# Fitting a minibinder to a tail protein

The target is a tail protein, or possibly one domain of it. Its binding site is mostly helical, with hydrophobic side chains flanked by charged and polar ones.

Target sequence: MKINAKNYFKIDKTADVTPTNNIIRLATKVQIGMLESQDTEKEITELDAMKDGLELQDDMADFVQRVMRYTDKQMNTINDTVSIDKFGEGVGYLIMRLNGISDADIKLSEQKQRKAIEDSKASK

The binder is a 94-residue minibinder with three helices.

Starting sequence: SKAEQLKEIRNILVVDANYGIIVFKAVREGKKIPKKEAIKESKKAIAQLEQLKKDLKEIKKGIAPELEEYHESLRKATKLALKLFKKLLRAAQS

Modelled complex:
């Protein structure tokens, strides 16, 4: 399948991706980590939470690089210039594309997300 | 095949999980959400994820050893996503 993630990572590259077992396993691990990061009721120390967060960031970066085949220089640029929030959105995009979800359907999902949080400006 | 069934489950799961991660993060950051939309989407996701949980339980019966880790990963992700949407629904109803 062909994937271009320039809207998230600012690099205009189309990768021809084969969803190998290793890529899919890494995508699943990353998504579990992202879900776990939202669990505010976990009984872990602050140090353990920081270690878990660093491990998740490393796994996400490795995942993005394996899927898009960005060079180390390109990954360094992404790590230096793309916000943590936007990087996470890009990871979510790649996970959905690897599962065969179209760009059109992902755009619809993003519209539902915006509707769900639209009033953030009005709360000022 | 059970591998294809797991792939179909993952397809549904990744969409629900991505929505939940983004929206719940916004709630934790103090952003307001429209109660009607949040309730609607959370109830829909909960119903889908409860069905995935049942499907994963059935697929477990006689699953090939090479699929066991993948099955367990999807079961864990489904459980985490379900917990997340139940929290989101509670927040929207309060």
């Amino acid at each position: 399948m062909k994937i271009n993630a320039k809207n998230y990572f600012k690099i205009d590259k189309t990768a021809d991706v084969t969803p190998t077992n290793n890529i899919i396993r890494l995508a699943t691990k990353v998504q579990i980590g992202m879900l776990e990061s939202q669990d505010t009721e976990k009984e872990i120390t602050e140090l353990d939470a920081m270690k878990d967060g660093l491990e998740l960031q490393d796994d996400m970066a490795d995942f993005v690089q394996r899927v898009m085949r960005y060079t180390d220089k390109q990954m360094n640029t992404i790590n230096d210039t793309v916000s943590i929030d936007k990087f996470g959105e890009g990871v979510g995009y790649l996970i959905m594309r690897l599962n065969g979800i179209s760009d059109a359907d992902i755009k619809l999902s993003e519209q539902k997300q915006r509707k769900a949080i639209e009033d953030s400006k009005a709360s000022k | 095949s059970k591998a294809e069934q797991l792939k179909e489950i993952r397809n549904i799961l990744v969409v629900d999980a991505n929505y939940g991660i983004i929206v719940f993060k916004a709630v934790r950051e103090g952003k307001k959400i429209p109660k009607k939309e949040a309730i609607k989407e959370s109830k829909k996701a909960i119903a889908q994820l409860e069905q995935l949980k049942k499907d994963l339980k059935e697929i477990k019966k006689g699953i090939a050893p090479e699929l066991e880790e993948y099955h367990e990963s999807l079961r864990k992700a489904t459980k985490l996503a379900l917990k997340l949407f139940k929290k989101l629904l509670r927040a929207a109803q309060s």

Binder helix 1 lies against target residues including Q31, L35, I95, M96 and Q113. Helix 3 follows the target from R25 to E41, while helix 2 and the loop before it sit near target K112 and A116. The structures and effects described here come from a computational model, so they are plausible predictions that no experiment has verified.

## Hydrophobic contacts on helices 3 and 1

The first design carries L80A in helix 3, and its computed binding is weaker than that of the start. Leucine rests against target L35 and E36, while alanine reaches only L35. Other contacts go too, including the backbone hydrogen bond between binder V14 and target Q31, so leucine's bulk may help seat the whole binder. L80 stays.

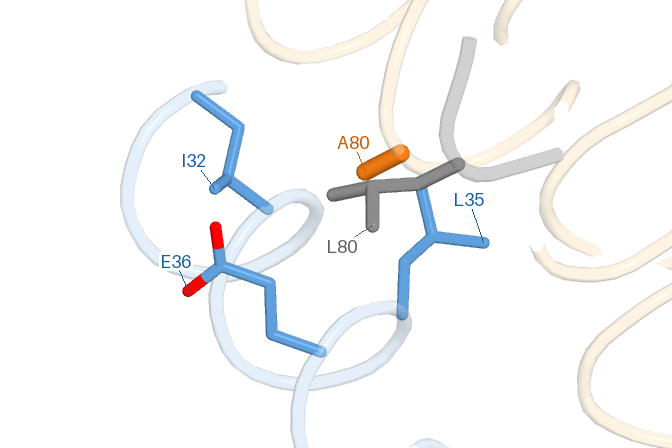
L80A beside target I32, L35 and E36, with the old side chain gray, the new one orange and target residues blue. Each close-up shows one of several predicted models, with close polar atoms joined by dashes; the discussion ignores those that don't recur across predictions.

For V14M in helix 1, predicted binding drops sharply. Valine nestles against target I95, M96 and N99, but with methionine the model cannot place the binder reliably. The longer side chain may not fit, though there are no dependable new contacts to confirm that.

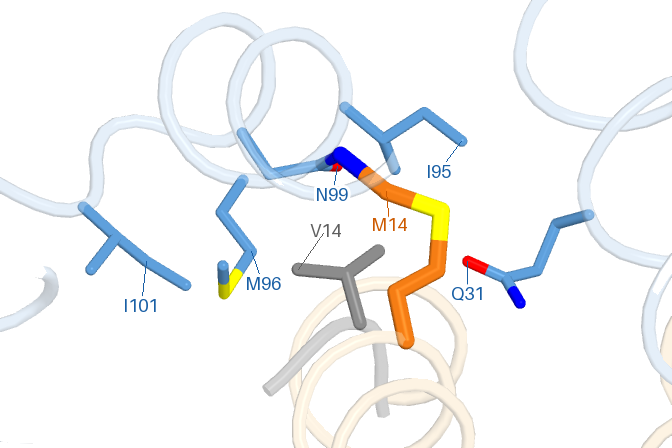
V14M with target Q31, I95, M96, N99 and I101.

With V14I at the same position, the modelled complex seems more loosely bound than the start. Isoleucine still meets target I95, M96 and N99, but the backbone hydrogen bond to Q31 is lost. Both larger residues do worse, which suggests a space with little room beyond valine. V14 is kept.

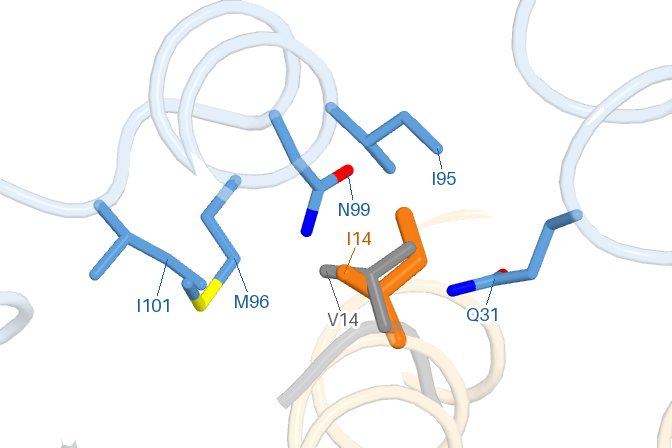
V14I with target Q31, I95, M96, N99 and I101.

Farther along helix 1, I22L is predicted to make the binder hold the target more loosely. Isoleucine sits against target Q113, whereas leucine only grazes Q113 and E89. The two are the same size, so the position of the branch probably matters. Despite gains elsewhere, the start remains the best design so far.

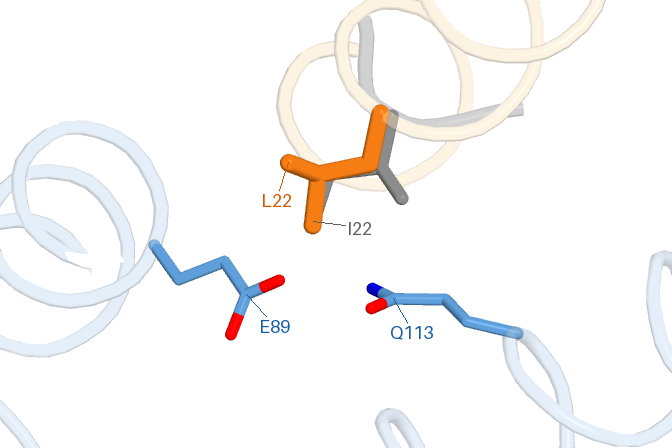
I22L near target E89 and Q113.

## Helix 3 opposite target R25 and K29

The computed result for S73L in helix 3 is tighter binding. Serine hardly reaches target T28 and I32, while leucine settles against K29 and I32. It likely helps by covering the hydrophobic isoleucine and the carbon stem of the lysine. S73L is carried forward.

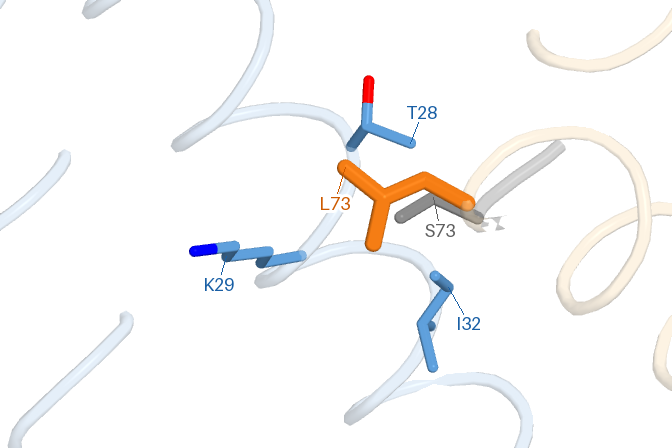
S73L with target T28, K29 and I32.

Adding Y70D, a turn away, moves predicted binding upward. Tyrosine leans on target I24, and aspartate trades that contact for a salt bridge with R25. Binder E69 also comes to rest against R25. Negative charge appears to suit this basic patch better than an aromatic ring, and the best design so far now holds S73L and Y70D.

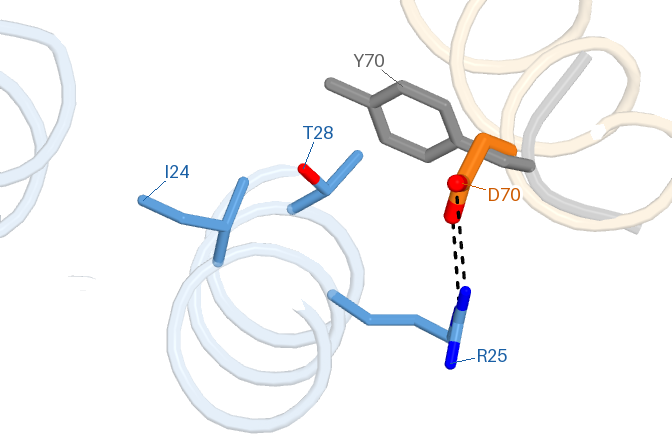
Y70D with target I24, R25 and T28.

## The loop and the flanks of helices 3 and 1

With K31I in the loop after helix 1, the modelled complex seems just as tightly bound. The swap removes a positive charge near target K121, but isoleucine merely brushes I117 and S120. The repulsion may have been mild to begin with, and the swap is not kept.

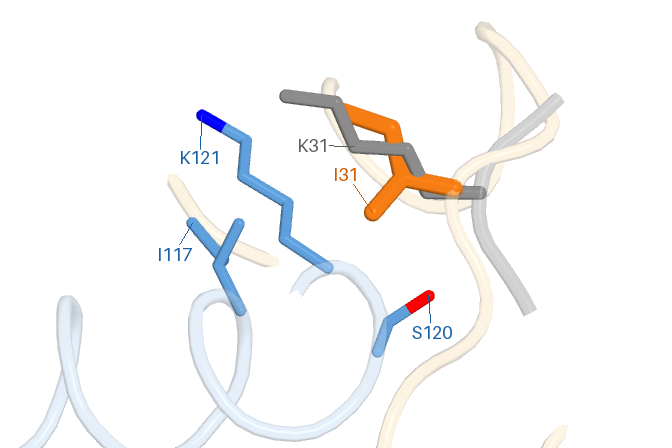
K31I near target I117, S120 and K121.

A binder with K76F in helix 3 is expected to bind much like the best design so far. Phenylalanine retains lysine's contact with target I32 but gives up its salt bridge to E36. Perhaps the ring compensates, or the bridge is worth little. K76 stays.

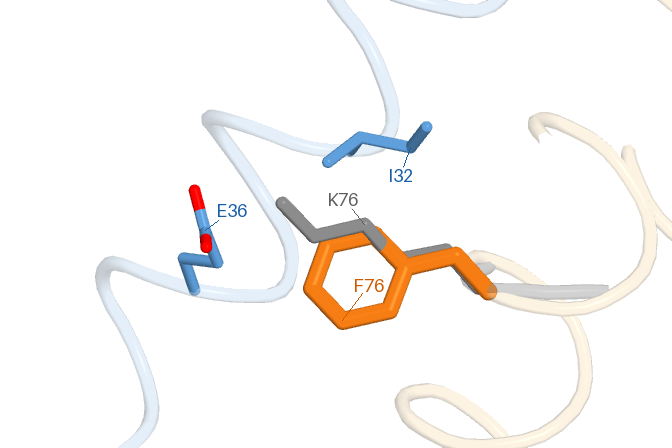
K76F beside target I32 and E36.

Computed binding is essentially unaltered for I22F in helix 1. The ring preserves the contact with target Q113 and extends to I117, while binder E41 forms a salt bridge with target K112. These additions bring no evident benefit, so isoleucine remains.

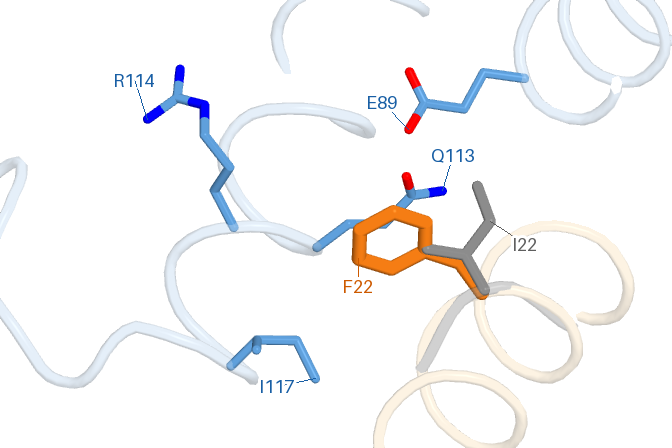
I22F with target E89, Q113, R114 and I117.

## Helix 1 and the loop, from target I101 to S120

Pairing V15L in helix 1 with K32S in the loop moves predicted binding neither up nor down. Leucine meets target I101 just as valine does. Serine touches target S120, but without the backbone hydrogen bond seen with lysine. Both positions keep their partners, which may explain the tie, and neither swap is retained.

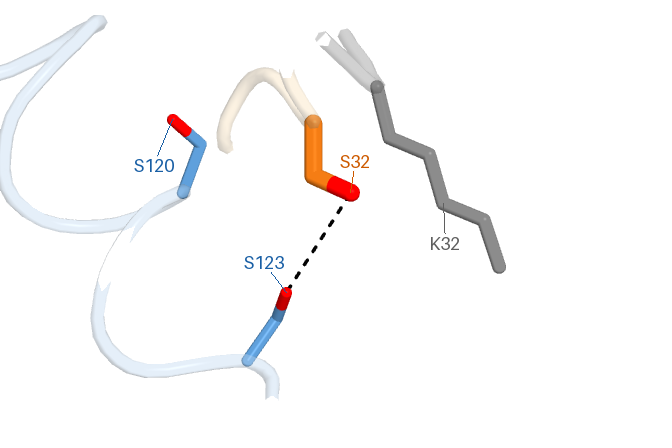
K32S near target S120 and S123.

With N11K in helix 1 and P34N in the loop, the modelled complex seems more tightly bound. Lysine lies against target I101, which the original asparagine scarcely reaches. Binder N34 keeps proline's contacts with target A116 and D119 and adds a backbone-to-backbone hydrogen bond with A116.

Proline has no backbone NH and restricts the chain's shape, so replacing it plausibly allows that bond. Because the swaps arrive together, neither can take sole credit. Both join the best design so far.

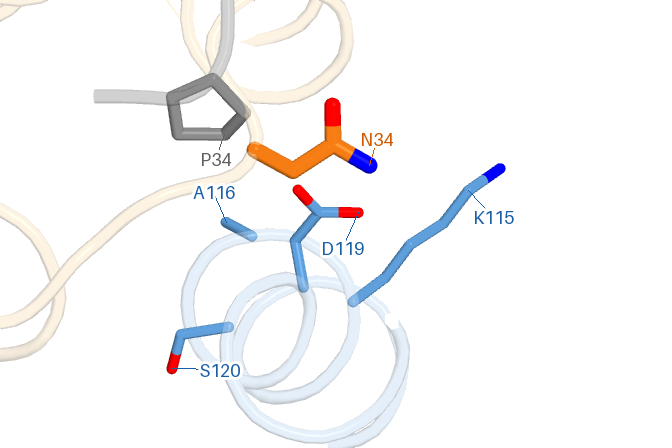
P34N with target K115, A116, D119 and S120.

The design with Y19W and K25H, both in helix 1, is predicted to bind about as tightly as that new best. Tryptophan adds target A116 to tyrosine's contacts with K112 and Q113. Histidine turns the salt bridge with target D85 into a hydrogen bond. A gain and a loss could be cancelling, or both could be minor. The pair is set aside.

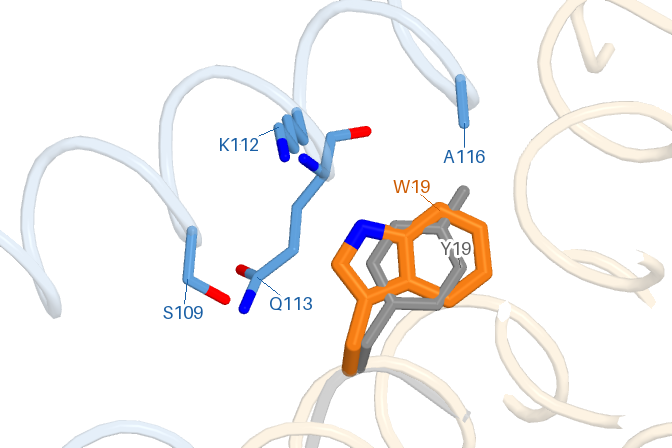
Y19W with target S109, K112, Q113 and A116.

## Along the faces of helices 3 and 1

For A77L in helix 3, computed binding is about the same. Alanine touches target I32, and leucine spreads to Q31 and L35 as well. However, binder A17 and A81 lose touch with target L35, and binder L73 with target I32. Leucine seems mostly to take over surface its neighbors already cover, and A77 stays.

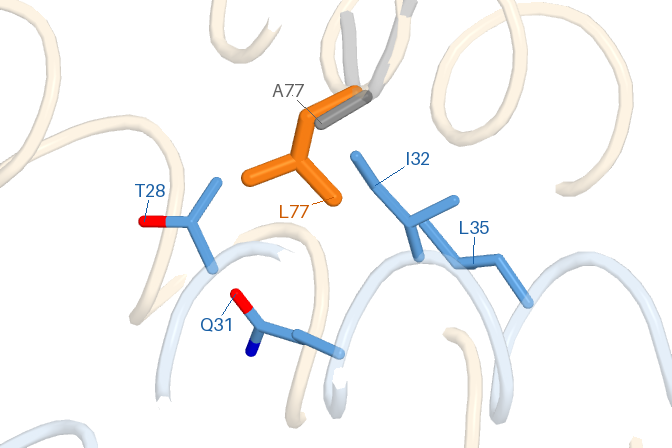
A77L among target T28, Q31, I32 and L35.

Combining V15I and I22N in helix 1 leaves predicted binding level. Binder position 15 keeps target I101 but loses M96. Asparagine at 22 stays against target Q113 and hydrogen bonds to it, suggesting that a polar residue can serve here too. Neither swap is carried forward.

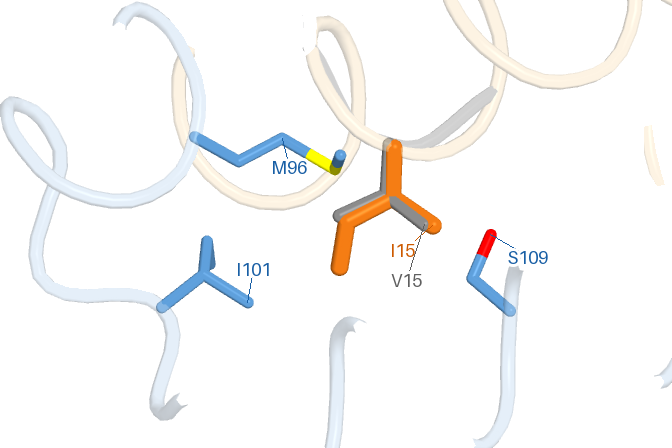
V15I with target M96, I101 and S109.

With E69K in helix 3, the complex seems just as tightly bound in the model. Glutamate forms salt bridges with target R25 and K29, while lysine finds no lasting partner. The contacts do not explain why reversing this charge costs so little. E69 remains.

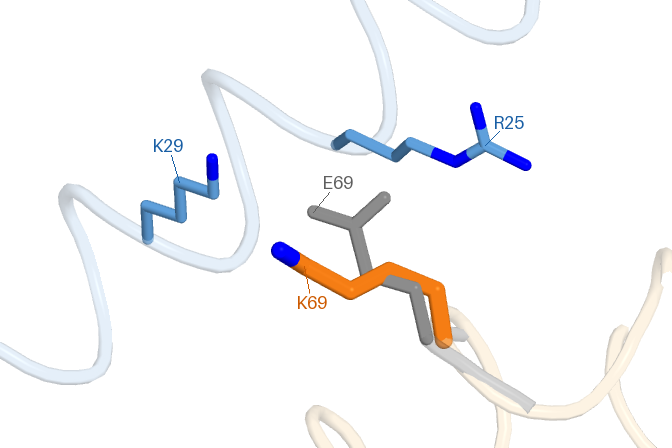
E69K opposite target R25 and K29.

A binder carrying R10H and K25R in helix 1 is expected to match the best design so far. Histidine preserves the hydrogen bond to target N99 and exchanges contact with I24 for a hydrogen bond to T28. Arginine at 25 maintains the salt bridge with target D85. Each seems to do much the same job as its predecessor, and neither is adopted.

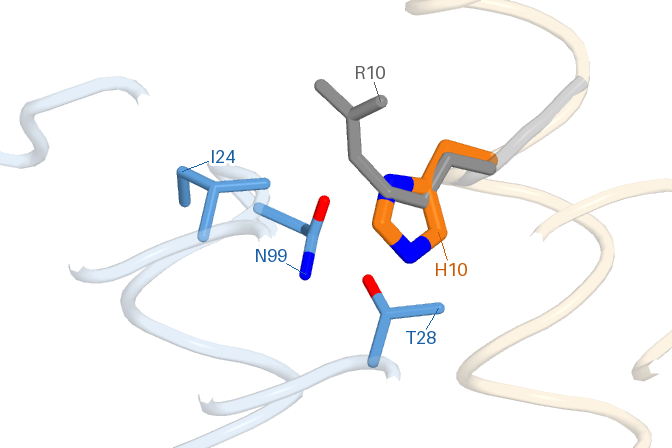
R10H with target I24, T28 and N99.

## Around target Q113 and A116

The loop swap N34F leaves computed binding about where it was. Phenylalanine keeps the backbone hydrogen bond with target A116 and touches I117 and E118 in place of D119, while binder E37 loses its salt bridge to target K115. A tie between such different residues suggests that the backbone matters more here than the side chain. N34 stays.

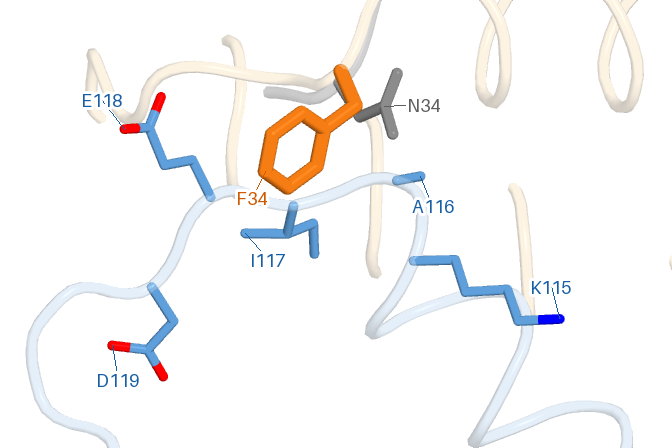
N34F with target K115, A116, I117, E118 and D119.

For I22Y in helix 1 together with K32V in the loop, predicted binding shows no clear shift. Tyrosine holds on to target Q113 and also reaches E89 and I117. Valine loses lysine's contact with target S120 and only skims I117. The changes may offset each other, and the pair is not kept.

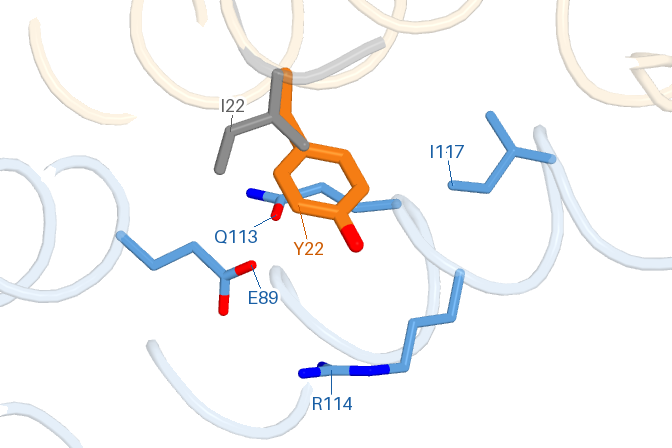
I22Y with target E89, Q113, R114 and I117.

With Y19N in helix 1 and E41Q in helix 2, the modelled complex seems as tightly bound as the best design so far. Tyrosine's packing against target K112 and Q113 gives way to hydrogen bonds with S109 and Q113. Glutamine bonds to the backbone of target K112, a residue that glutamate hardly contacts. Polar contacts may make up for the missing ring, but neither swap is retained.

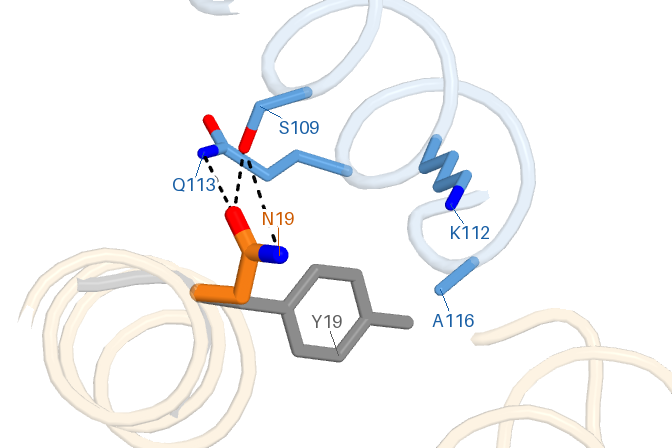
Y19N with target S109, K112, Q113 and A116.

## The whole interface

The best design overall carries N11K, P34N, Y70D and S73L. It is predicted to bind far better than the start, and its interface is modelled with confidence.

Final sequence: SKAEQLKEIRKILVVDANYGIIVFKAVREGKKINKKEAIKESKKAIAQLEQLKKDLKEIKKGIAPELEEDHELLRKATKLALKLFKKLLRAAQS

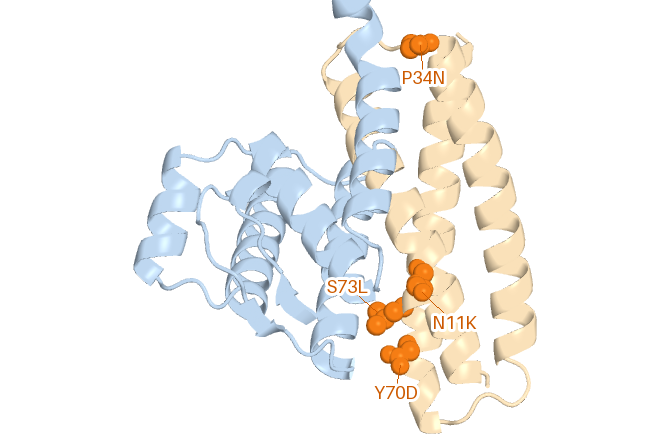
The final complex, with the target pale blue, the binder pale orange and the side chains that differ from the start as orange spheres.

The predictions favor a closely fitted hydrophobic center. That means valine at binder position 14 against target I95 and M96, leucine at 80 against target L35, and leucine at 73 against target K29 and I32. Beside this center, they favor aspartate at binder position 70, paired with target R25.

They also favor lysine at binder position 11 together with a residue at 34 whose backbone can bond to target A116, as asparagine and phenylalanine both do. Binder position 22 appears to need contact with target Q113, which isoleucine and phenylalanine supply, as do asparagine and tyrosine in paired swaps.

Extra bulk at binder position 77 and the charge changes tried at 31, 69 and 76 make little predicted difference. The swaps to avoid, on these predictions, are those that enlarge binder V14, trim L80 to alanine or put leucine at position 22.